# Designing an antibody Fv against Cas2

The target is Cas2, a bacterial CRISPR-associated endoribonuclease. The site is a mostly helical surface that mixes charged and hydrophobic side chains.

Target sequence: MLLVAYDISNNKLRTKFAKFLEKFGGRLQYSVFEITNSKRVLDIVLAEIEGEFADRFAQTDSIIIFNMSKQCKMTKFGYAKNSDEDLIII

Starting Fv: VH: QVQLVQSGAEVKKPGSSVKVSCKASGGTSSSFFVSWVRQAPGQGLEYLGYIFPLFGSTNYNEKFKGRVTITADKSTSTAYMELSSLRSEDTAVYYCARELYSYEDGIITFDVWGQGTMVTVSS VL: DVVMTQSPLSLPVTLGQPASISCRSSQSLVNSNGNSLLNWFQQRPGQSPRRLIYKASNLDSGVPDRFSGSGSGTDFTLKISRVEAEDVGVYYCMQSLHDPETFGQGTKLEIK

Folding the sequences together gives this model.
């Protein structure tokens, strides 16, 4: 799987990026997604970041992508959610 | 409005190589994948692999691994497919086709095709 | 590789009559969003393939509405409600979820 973590200060840009990632996977946390691990998806994600997002970053903004092995074990802590494994933090 | 224009027909001997070009035109700034598909006379379609020219990333059908090389020249908007160690069964029309990501439509696969390049392998 | 099996392989049809082509995949074509990544292409004699249908049921731009696609998962159907002379050619299904992309054998549609 690919794990995408981001810290984007502009609300509109952050919302746009989250909606983009939702096309390829699901939200694990407010700014953390698990997306499809394929060469094709990774190339699309990198191209979109470079073309549509990176030039609009504030100095404190970042995106980190982890390419996780099949042996990766994920352990989750936290309280009840109102839907499908998503965490909602306003 | 993207068009894919391929190089002309080729006649090759067994054991040689062929390099087919695919030039994108039509004034788009969008990055897209260029895929290669072949069709032997009277036969169906067979996928060879792709390149993403922006990063030079490639992926090949395992059946052709070691014989096919796909490259791109971003400055001319042209992709290339090279097939080595040619055999008579490689006689086919070779097509390029695009795949792209659109925010509104998601992944769009093979919506535009080149005109095809006939490669004939004969002794 | 995912095997795509089309039926029938030869389809003679009378002008104005409906036609139906079946495509079956050896694996599910449903992606993480619930969409089936099954495409239909038409290849007229002497021409390059043309996409008709994507995501099992979405009609491509400029394709006549007498064409329709249905199915999900592993079983898919292309229908032509009323065959016209221009519909002669070979029809291919193709899956685009699993690597590598794979095509059905083709169905040759002819006017009898």
């Amino acid at each position: 799987m690919l794990l995408v973590a981001y810290d984007i200060s502009n609300n509109k840009l952050r919302t746009k990026f989250a909606k983009f990632l939702e096309k390829f996977g699901g939200r694990l946390q407010y700014s953390v997604f698990e997306i499809t691990n394929s060469k094709r998806v990774l190339d699309i994600v990198l191209a979109e970041i470079e073309g549509e997002f990176a030039d609009r970053f504030a100095q404190t903004d970042s995106i980190i992508i982890f390419n996780m092995s099949k042996q990766c074990k994920m352990t989750k802590f936290g309280y009840a959610k109102n839907s499908d494994e998503d965490l909602i933090i306003i | 409005q993207v068009q894919l224009v391929q190089s002309g027909a080729e006649v090759k001997k067994p054991g040689s190589s062929v390099k087919v070009s695919c030039k994108a035109s039509g004034g788009t700034s969008s990055s897209f994948f260029v895929s290669w598909v072949r069709q032997a006379p009277g036969q169906g379609l067979e996928y060879l692999g792709y390149i993403f020219p922006l990063f030079g990333s490639t992926n090949y059908n395992e059946k052709f691994k070691g014989r096919v090389t796909i490259t791109a020249d971003k400055s001319t908007s042209t992709a290339y497919m090279e097939l080595s160690s040619l055999r008579s069964e490689d006689t086919a029309v070779y097509y390029c086709a695009r795949e792209l990501y659109s925010y509104e439509d998601g992944i769009i696969t093979f919506d535009v095709w080149g005109q095809g390049t006939m490669v004939t392998v004969s002794s | 590789d995912v095997v795509m099996t089309q039926s029938p392989l030869s389809l003679p049809v009378t002008l104005g009559q409906p036609a139906s082509i079946s495509c079956r995949s050896s694996q599910s074509l449903v992606n993480s969003n619930g969409n089936s990544l099954l495409n239909w292409f038409q290849q007229r004699p002497g021409q390059s393939p043309r996409r008709l249908i994507y995501k099992a049921s979405n009609l491509d731009s400029g394709v006549p509405d007498r064409f329709s696609g249905s199915g999900s998962g592993t079983d898919f159907t292309l229908k032509i409600s009323r065959v016209e002379a221009e519909d002669v050619g070979v029809y291919y299904c193709m899956q685009s979820l699993h690597d590598p992309e794979t095509f059905g054998q083709g169905t040759k549609l002819e006017i009898k």

All structures and binding effects here are computed, not measured. Antibody residues are marked HC (heavy chain) or LC (light chain), and unmarked residues belong to Cas2. Numbering runs sequentially along each chain. Each candidate is built on, and compared with, the best design so far, called the baseline.

## The heavy-chain loops on the helices

Problem 1. HC Tyr101 rests against Phe20, Lys23, Phe24, Ile44 and Glu48, while LC Ser32 grazes Phe24, Gly25 and Thr36. Does HC p.Tyr101Asn / LC p.Ser32Leu reduce the hold on Cas2?

Solution. Yes, the predicted hold is reduced, and the baseline stays. No reliable pose emerges. Asparagine may be too small and polar to replace the ring, though either mutation could be responsible.

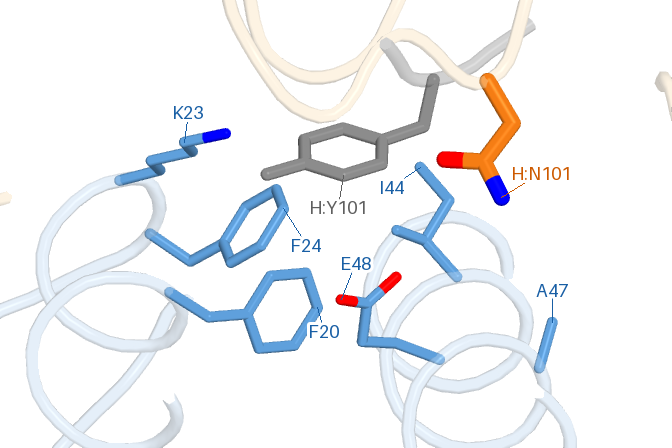
HC p.Tyr101Asn near Phe20, Phe24 and Ile44, with the old side chain gray, the new one orange and target residues blue. Each close-up shows one of several predicted models, with close polar atoms joined by dashes; only those that persist from model to model count as bonds in the text.

Problem 2. HC Phe33 contacts Arg40, Asp43 and Ile44, and HC Phe55 covers Asp43, Leu46, Ala47 and Glu50. Does HC p.Phe33Gly / HC p.Phe55Asp undermine what the baseline does well?

Solution. Yes, it severely undermines predicted binding. The candidate cannot be placed with confidence, but plausible costs are two lost rings and a new negative charge near Asp43 and Glu50.

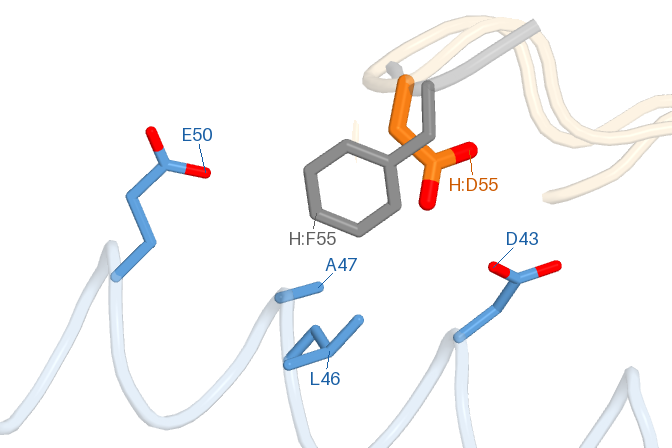
HC p.Phe55Asp, laid onto the earlier pose, near Asp43, Leu46, Ala47 and Glu50.

Problem 3. HC Phe33 lies on Arg40, Asp43 and Ile44, and HC Leu54 on Ala47. Is binding diminished in HC p.Phe33Pro / HC p.Leu54Met?

Solution. Yes, predicted binding is diminished. The new contacts are uncertain. Proline removes an aromatic surface and may distort CDR-H1, but its effect cannot be separated from methionine's.

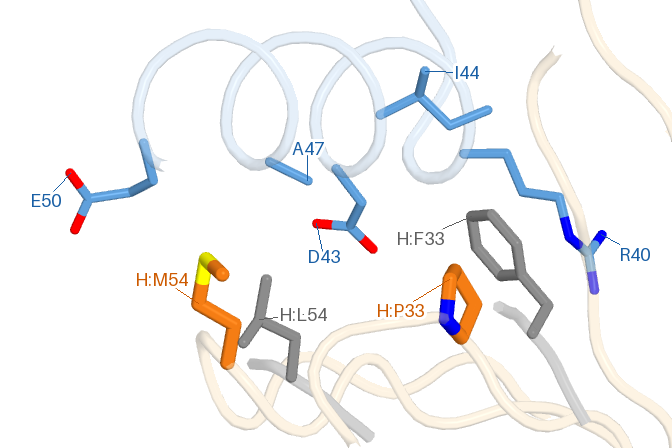
HC p.Phe33Pro / HC p.Leu54Met near Arg40, Asp43, Ile44 and Ala47.

## Around Arg40 and Ile44

Problem 4. HC Ser31 has no stable target contact, and LC Glu101 forms a salt bridge with Arg40. Predict the consequence of HC p.Ser31Arg / LC p.Glu101Tyr for engagement.

Solution. Engagement is predicted to be stronger, and both mutations enter the baseline. HC Arg31 lies against Ala47, hydrogen-bonds to its backbone and forms a salt bridge with Glu48. LC Tyr101 meets Arg40 with both packing and a hydrogen bond. Arginine's reach and tyrosine's broad ring may each contribute.

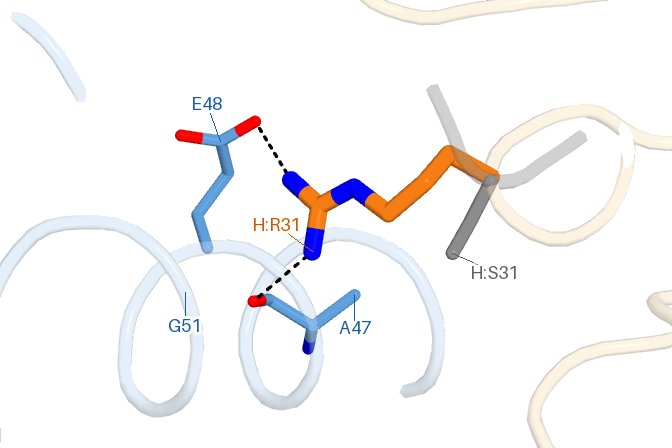
HC p.Ser31Arg beside Ala47, Glu48 and Gly51.

Problem 5. HC Ile107 touches Phe24 and Ile44, while LC Tyr101 holds Arg40. How would HC p.Ile107Val / LC p.Tyr101Glu change engagement?

Solution. It greatly weakens predicted engagement. No dependable pose is available, though trimming a hydrophobic contact while removing the ring beside Arg40 may loosen two areas at once.

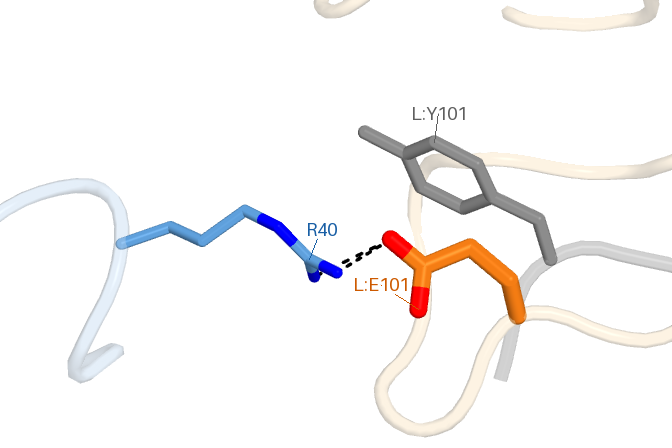
LC p.Tyr101Glu beside Arg40.

## The Lys23 side

Problem 6. HC Tyr50 leans on Arg40, and LC Asn33 hydrogen-bonds to the Lys23 backbone. Does HC p.Tyr50Leu / LC p.Asn33Ser reduce the hold on Cas2?

Solution. Yes, the modelled hold is reduced. LC Ser33 keeps the backbone bond, but HC Leu50 only brushes Arg40, making the lost ring a likely cause. Elsewhere, HC Arg31 loses its Ala47 packing and Glu48 salt bridge.

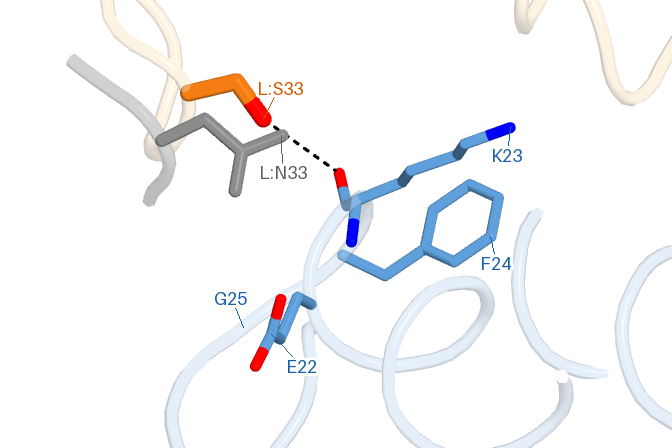
LC p.Asn33Ser near Glu22, Lys23, Phe24 and Gly25.

Problem 7. LC Asn33 still bonds to the Lys23 backbone. Does LC p.Asn33Gln undermine what the baseline does well?

Solution. No, it is predicted to build on it, and this candidate becomes the baseline. LC Gln33 trades that bond for packing against Lys23, and HC Tyr101 gains a hydrogen bond to the same lysine. The longer amide may fit better, outweighing the loss of the HC Arg31 salt bridge and an LC Ser32 bond to the Phe24 backbone.

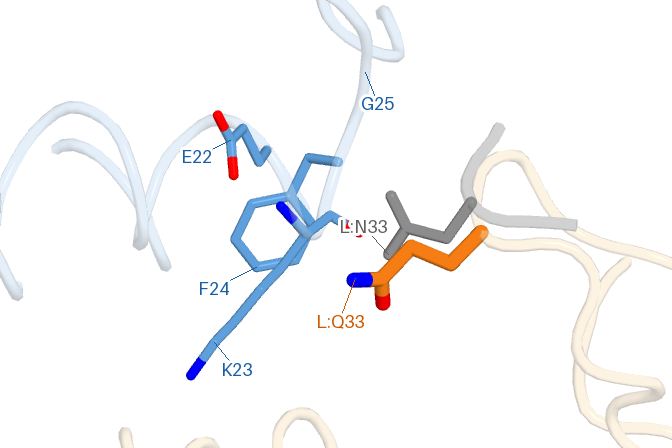
LC p.Asn33Gln near Glu22, Lys23, Phe24 and Gly25.

Problem 8. HC Tyr101 contacts Phe20, Phe24, Ile44 and Glu48, as well as touching and hydrogen-bonding to Lys23. LC Ser96 has no lasting contact. Is binding diminished in HC p.Tyr101Ser / LC p.Ser96Asn?

Solution. Yes, computed binding is greatly diminished. HC Ser101 reaches only Ile44, and LC Asn96 finds no stable partner. Serine probably leaves the hydrophobic patch underfilled, although an indirect LC effect remains possible.

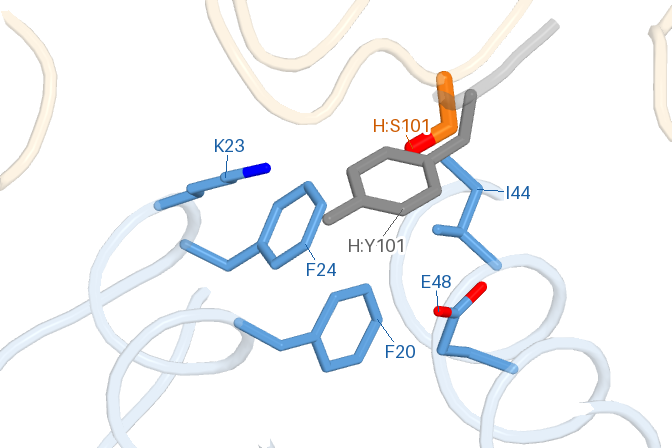
HC p.Tyr101Ser among Phe20, Lys23, Phe24, Ile44 and Glu48.

Problem 9. HC Tyr103 rests on Lys16 and Phe20, and its backbone hydrogen-bonds to Lys23. HC Phe110 makes no consistent contact. Predict the consequence of HC p.Tyr103Lys / HC p.Phe110Ile for engagement.

Solution. Much stronger engagement is predicted, and both mutations are carried forward. HC Lys103 merely skims Lys23, Glu48 and Glu52, and HC Ile110 has no stable contact, so their own contacts do not explain the gain. HC Arg31 now lies against Ile44 and Glu48 and recovers its salt bridge, suggesting that a reshaped CDR-H3 lets the Fv settle differently.

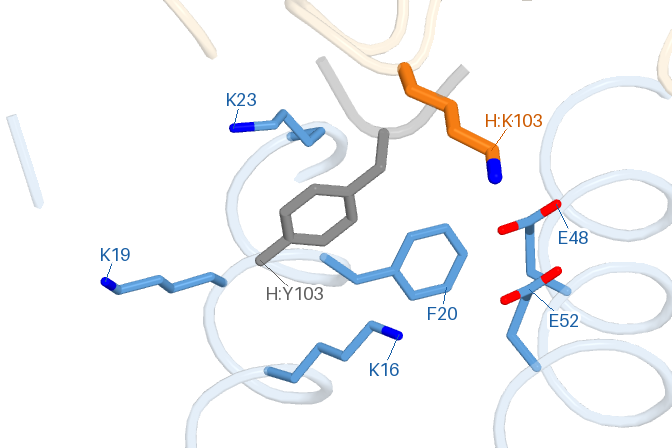
HC p.Tyr103Lys near Lys16, Phe20, Lys23, Glu48 and Glu52.

## Along the Arg40 helix

Problem 10. LC Tyr101 packs against Arg40 and hydrogen-bonds to it. How would LC p.Tyr101Glu alone change engagement?

Solution. It weakens predicted engagement, although LC Glu101 touches Arg40 and forms a salt bridge. In the baseline, HC Glu99 and LC Asp99 already pair with that arginine, so another acid may offer less than a hydrogen-bonding ring.

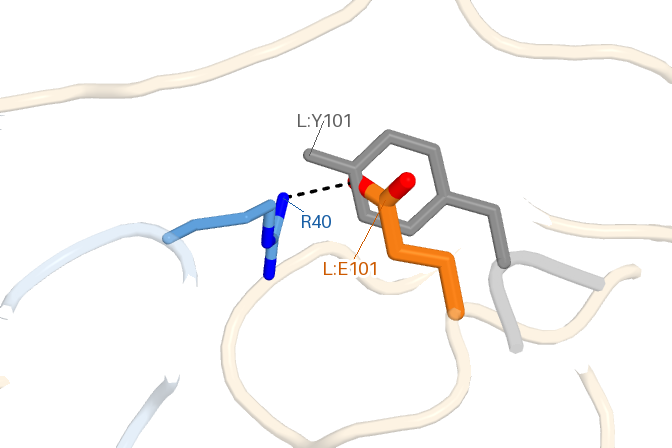
LC p.Tyr101Glu next to Arg40.

Problem 11. HC Ile108 also sits against Arg40. Does HC p.Ile108Glu reduce the hold on Cas2?

Solution. Yes, the predicted hold is sharply reduced. HC Glu108 makes no steady contact, despite a charge opposite to that of Arg40. It probably sacrifices nonpolar packing and adds charge to an already acidic part of the Fv.

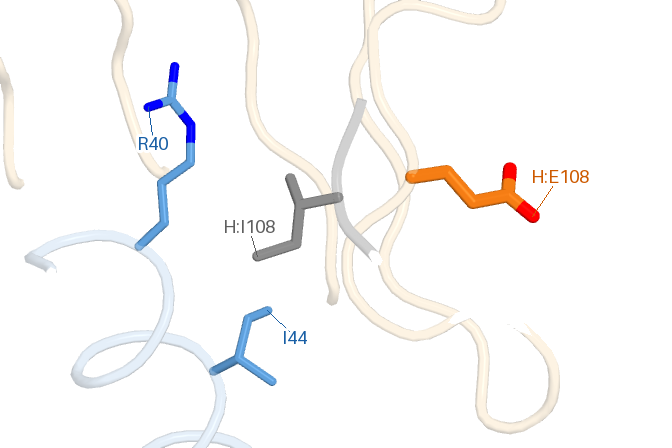
HC p.Ile108Glu near Arg40 and Ile44.

Problem 12. HC Phe52 covers Asp43, Ile44 and Ala47, and HC Asn59 touches Lys39. Does HC p.Phe52Arg / HC p.Asn59Asp undermine what the baseline does well?

Solution. Yes, predicted binding suffers badly. HC Arg52 forms a salt bridge with Asp43 but leaves Ile44 and Ala47, as does HC Arg31. HC Asp59 still touches Lys39. The new charge pair seemingly cannot repay the lost hydrophobic cover.

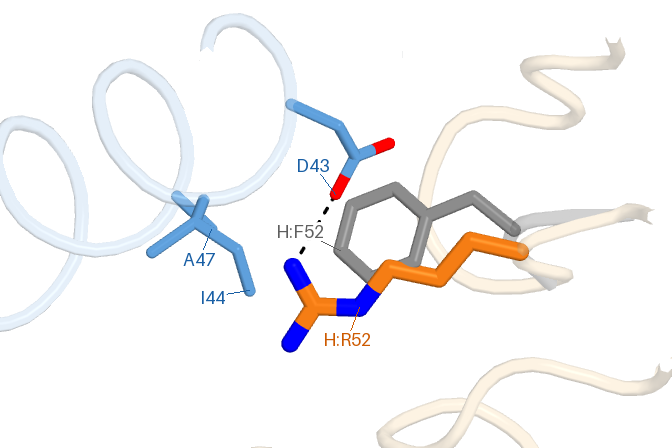
HC p.Phe52Arg beside Asp43, Ile44 and Ala47.

Problem 13. HC Phe55 spans Asp43, Leu46, Ala47 and Glu50, while LC Tyr101 holds Arg40. Is binding diminished in HC p.Phe55Leu / LC p.Tyr101Ala?

Solution. Yes, it is predicted to be diminished. HC Leu55 retains only Asp43, and LC Ala101 hardly reaches Arg40. Both smaller side chains give up packing, so either could account for the decline.

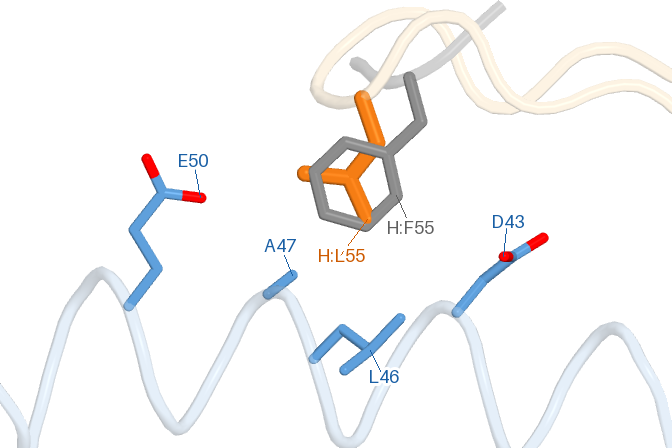
HC p.Phe55Leu near Asp43, Leu46, Ala47 and Glu50.

Problem 14. HC Arg31 engages Ile44, Ala47 and Glu48, and HC Ser57 hydrogen-bonds to Asp43. Predict the consequence of HC p.Arg31Gly / HC p.Ser57Phe for engagement.

Solution. Much weaker engagement is expected. HC Gly31 keeps none of arginine's contacts. HC Phe57 lies on Asp43 and Leu46, but serine's hydrogen bond is gone and HC Phe55 loses those same partners. The added ring may simply displace its neighbour.

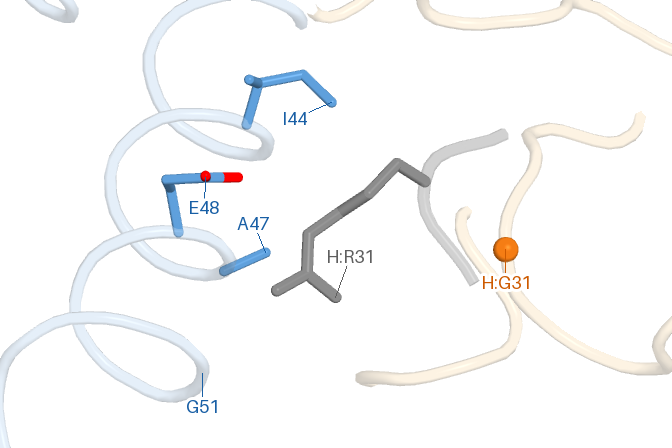
HC p.Arg31Gly near Ile44, Ala47 and Glu48.

## CDR-H3 and CDR-H2

Problem 15. HC Lys103 lightly brushes Lys23, Glu48 and Glu52. How would HC p.Lys103His change engagement?

Solution. It leaves predicted engagement about the same, and the baseline keeps lysine. HC His103 hydrogen-bonds to Lys23 through its own backbone. The tie suggests that lysine itself is not essential here.

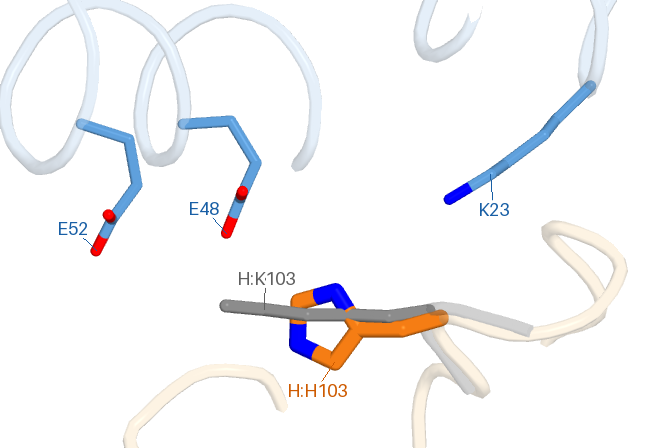
HC p.Lys103His near Lys23, Glu48 and Glu52.

Problem 16. HC Tyr50 flanks Arg40, and HC Phe52 covers Asp43, Ile44 and Ala47. Does HC p.Tyr50Lys / HC p.Phe52Pro reduce the hold on Cas2?

Solution. Yes, the computed hold is greatly reduced. The pose is too uncertain to assign contacts. Two rings are lost, lysine may repel Arg40, and proline may distort CDR-H2.

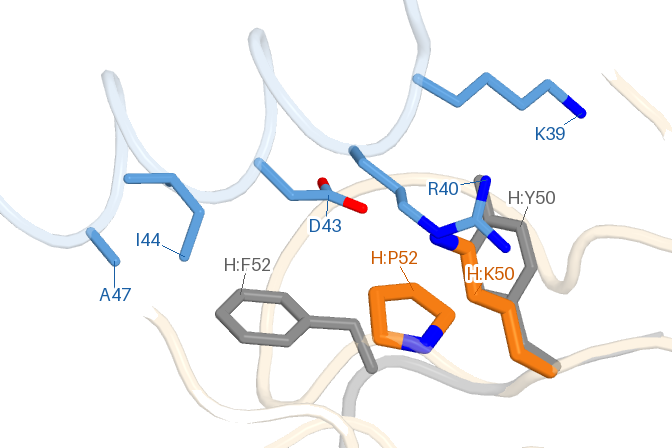
HC p.Tyr50Lys / HC p.Phe52Pro, laid onto the earlier pose, near Arg40, Asp43, Ile44 and Ala47.

## The whole interface

The best design is the candidate from Problem 9, carrying HC p.Ser31Arg / HC p.Tyr103Lys / HC p.Phe110Ile / LC p.Asn33Gln / LC p.Glu101Tyr. It is predicted to bind far better than the starting Fv, with a confidently modelled interface.

Final Fv: VH: QVQLVQSGAEVKKPGSSVKVSCKASGGTSSRFFVSWVRQAPGQGLEYLGYIFPLFGSTNYNEKFKGRVTITADKSTSTAYMELSSLRSEDTAVYYCARELYSKEDGIITIDVWGQGTMVTVSS VL: DVVMTQSPLSLPVTLGQPASISCRSSQSLVNSQGNSLLNWFQQRPGQSPRRLIYKASNLDSGVPDRFSGSGSGTDFTLKISRVEAEDVGVYYCMQSLHDPYTFGQGTKLEIK

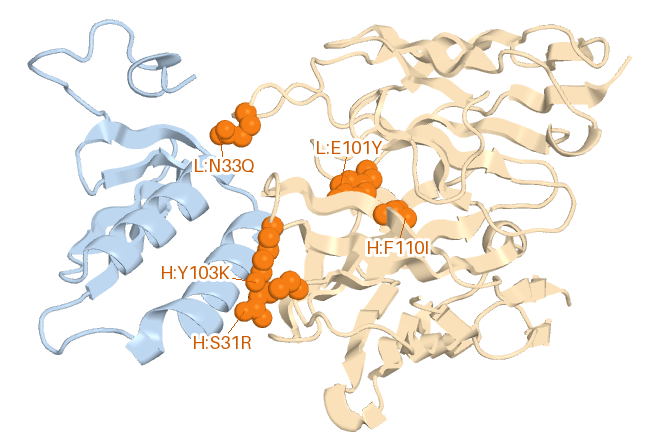
The final complex, with Cas2 pale blue, the Fv pale orange and side chains that differ from the start as orange spheres.

The predictions favor surrounding Arg40 with both charge and packing: acids at HC 99 and LC 99, tyrosines at HC 47, HC 50 and LC 101, and nonpolar isoleucine at HC 108. From Asp43 to Glu50, they favor rings at HC 33, HC 52 and HC 55, with arginine at HC 31 reaching Ala47 and Glu48. Tyrosine at HC 101 covers Phe24 and Ile44, and glutamine at LC 33 suits Lys23 and the nearby backbone. HC 103 accepts lysine or histidine alongside HC Ile110.

Single mutations support the choices at LC 33, LC 101 and HC 108, while the other preferences rest on paired mutations or modelled contacts. The predictions argue against shrinking the contacting rings, replacing them with glycine or proline, or giving up packing for a charge that merely looks complementary.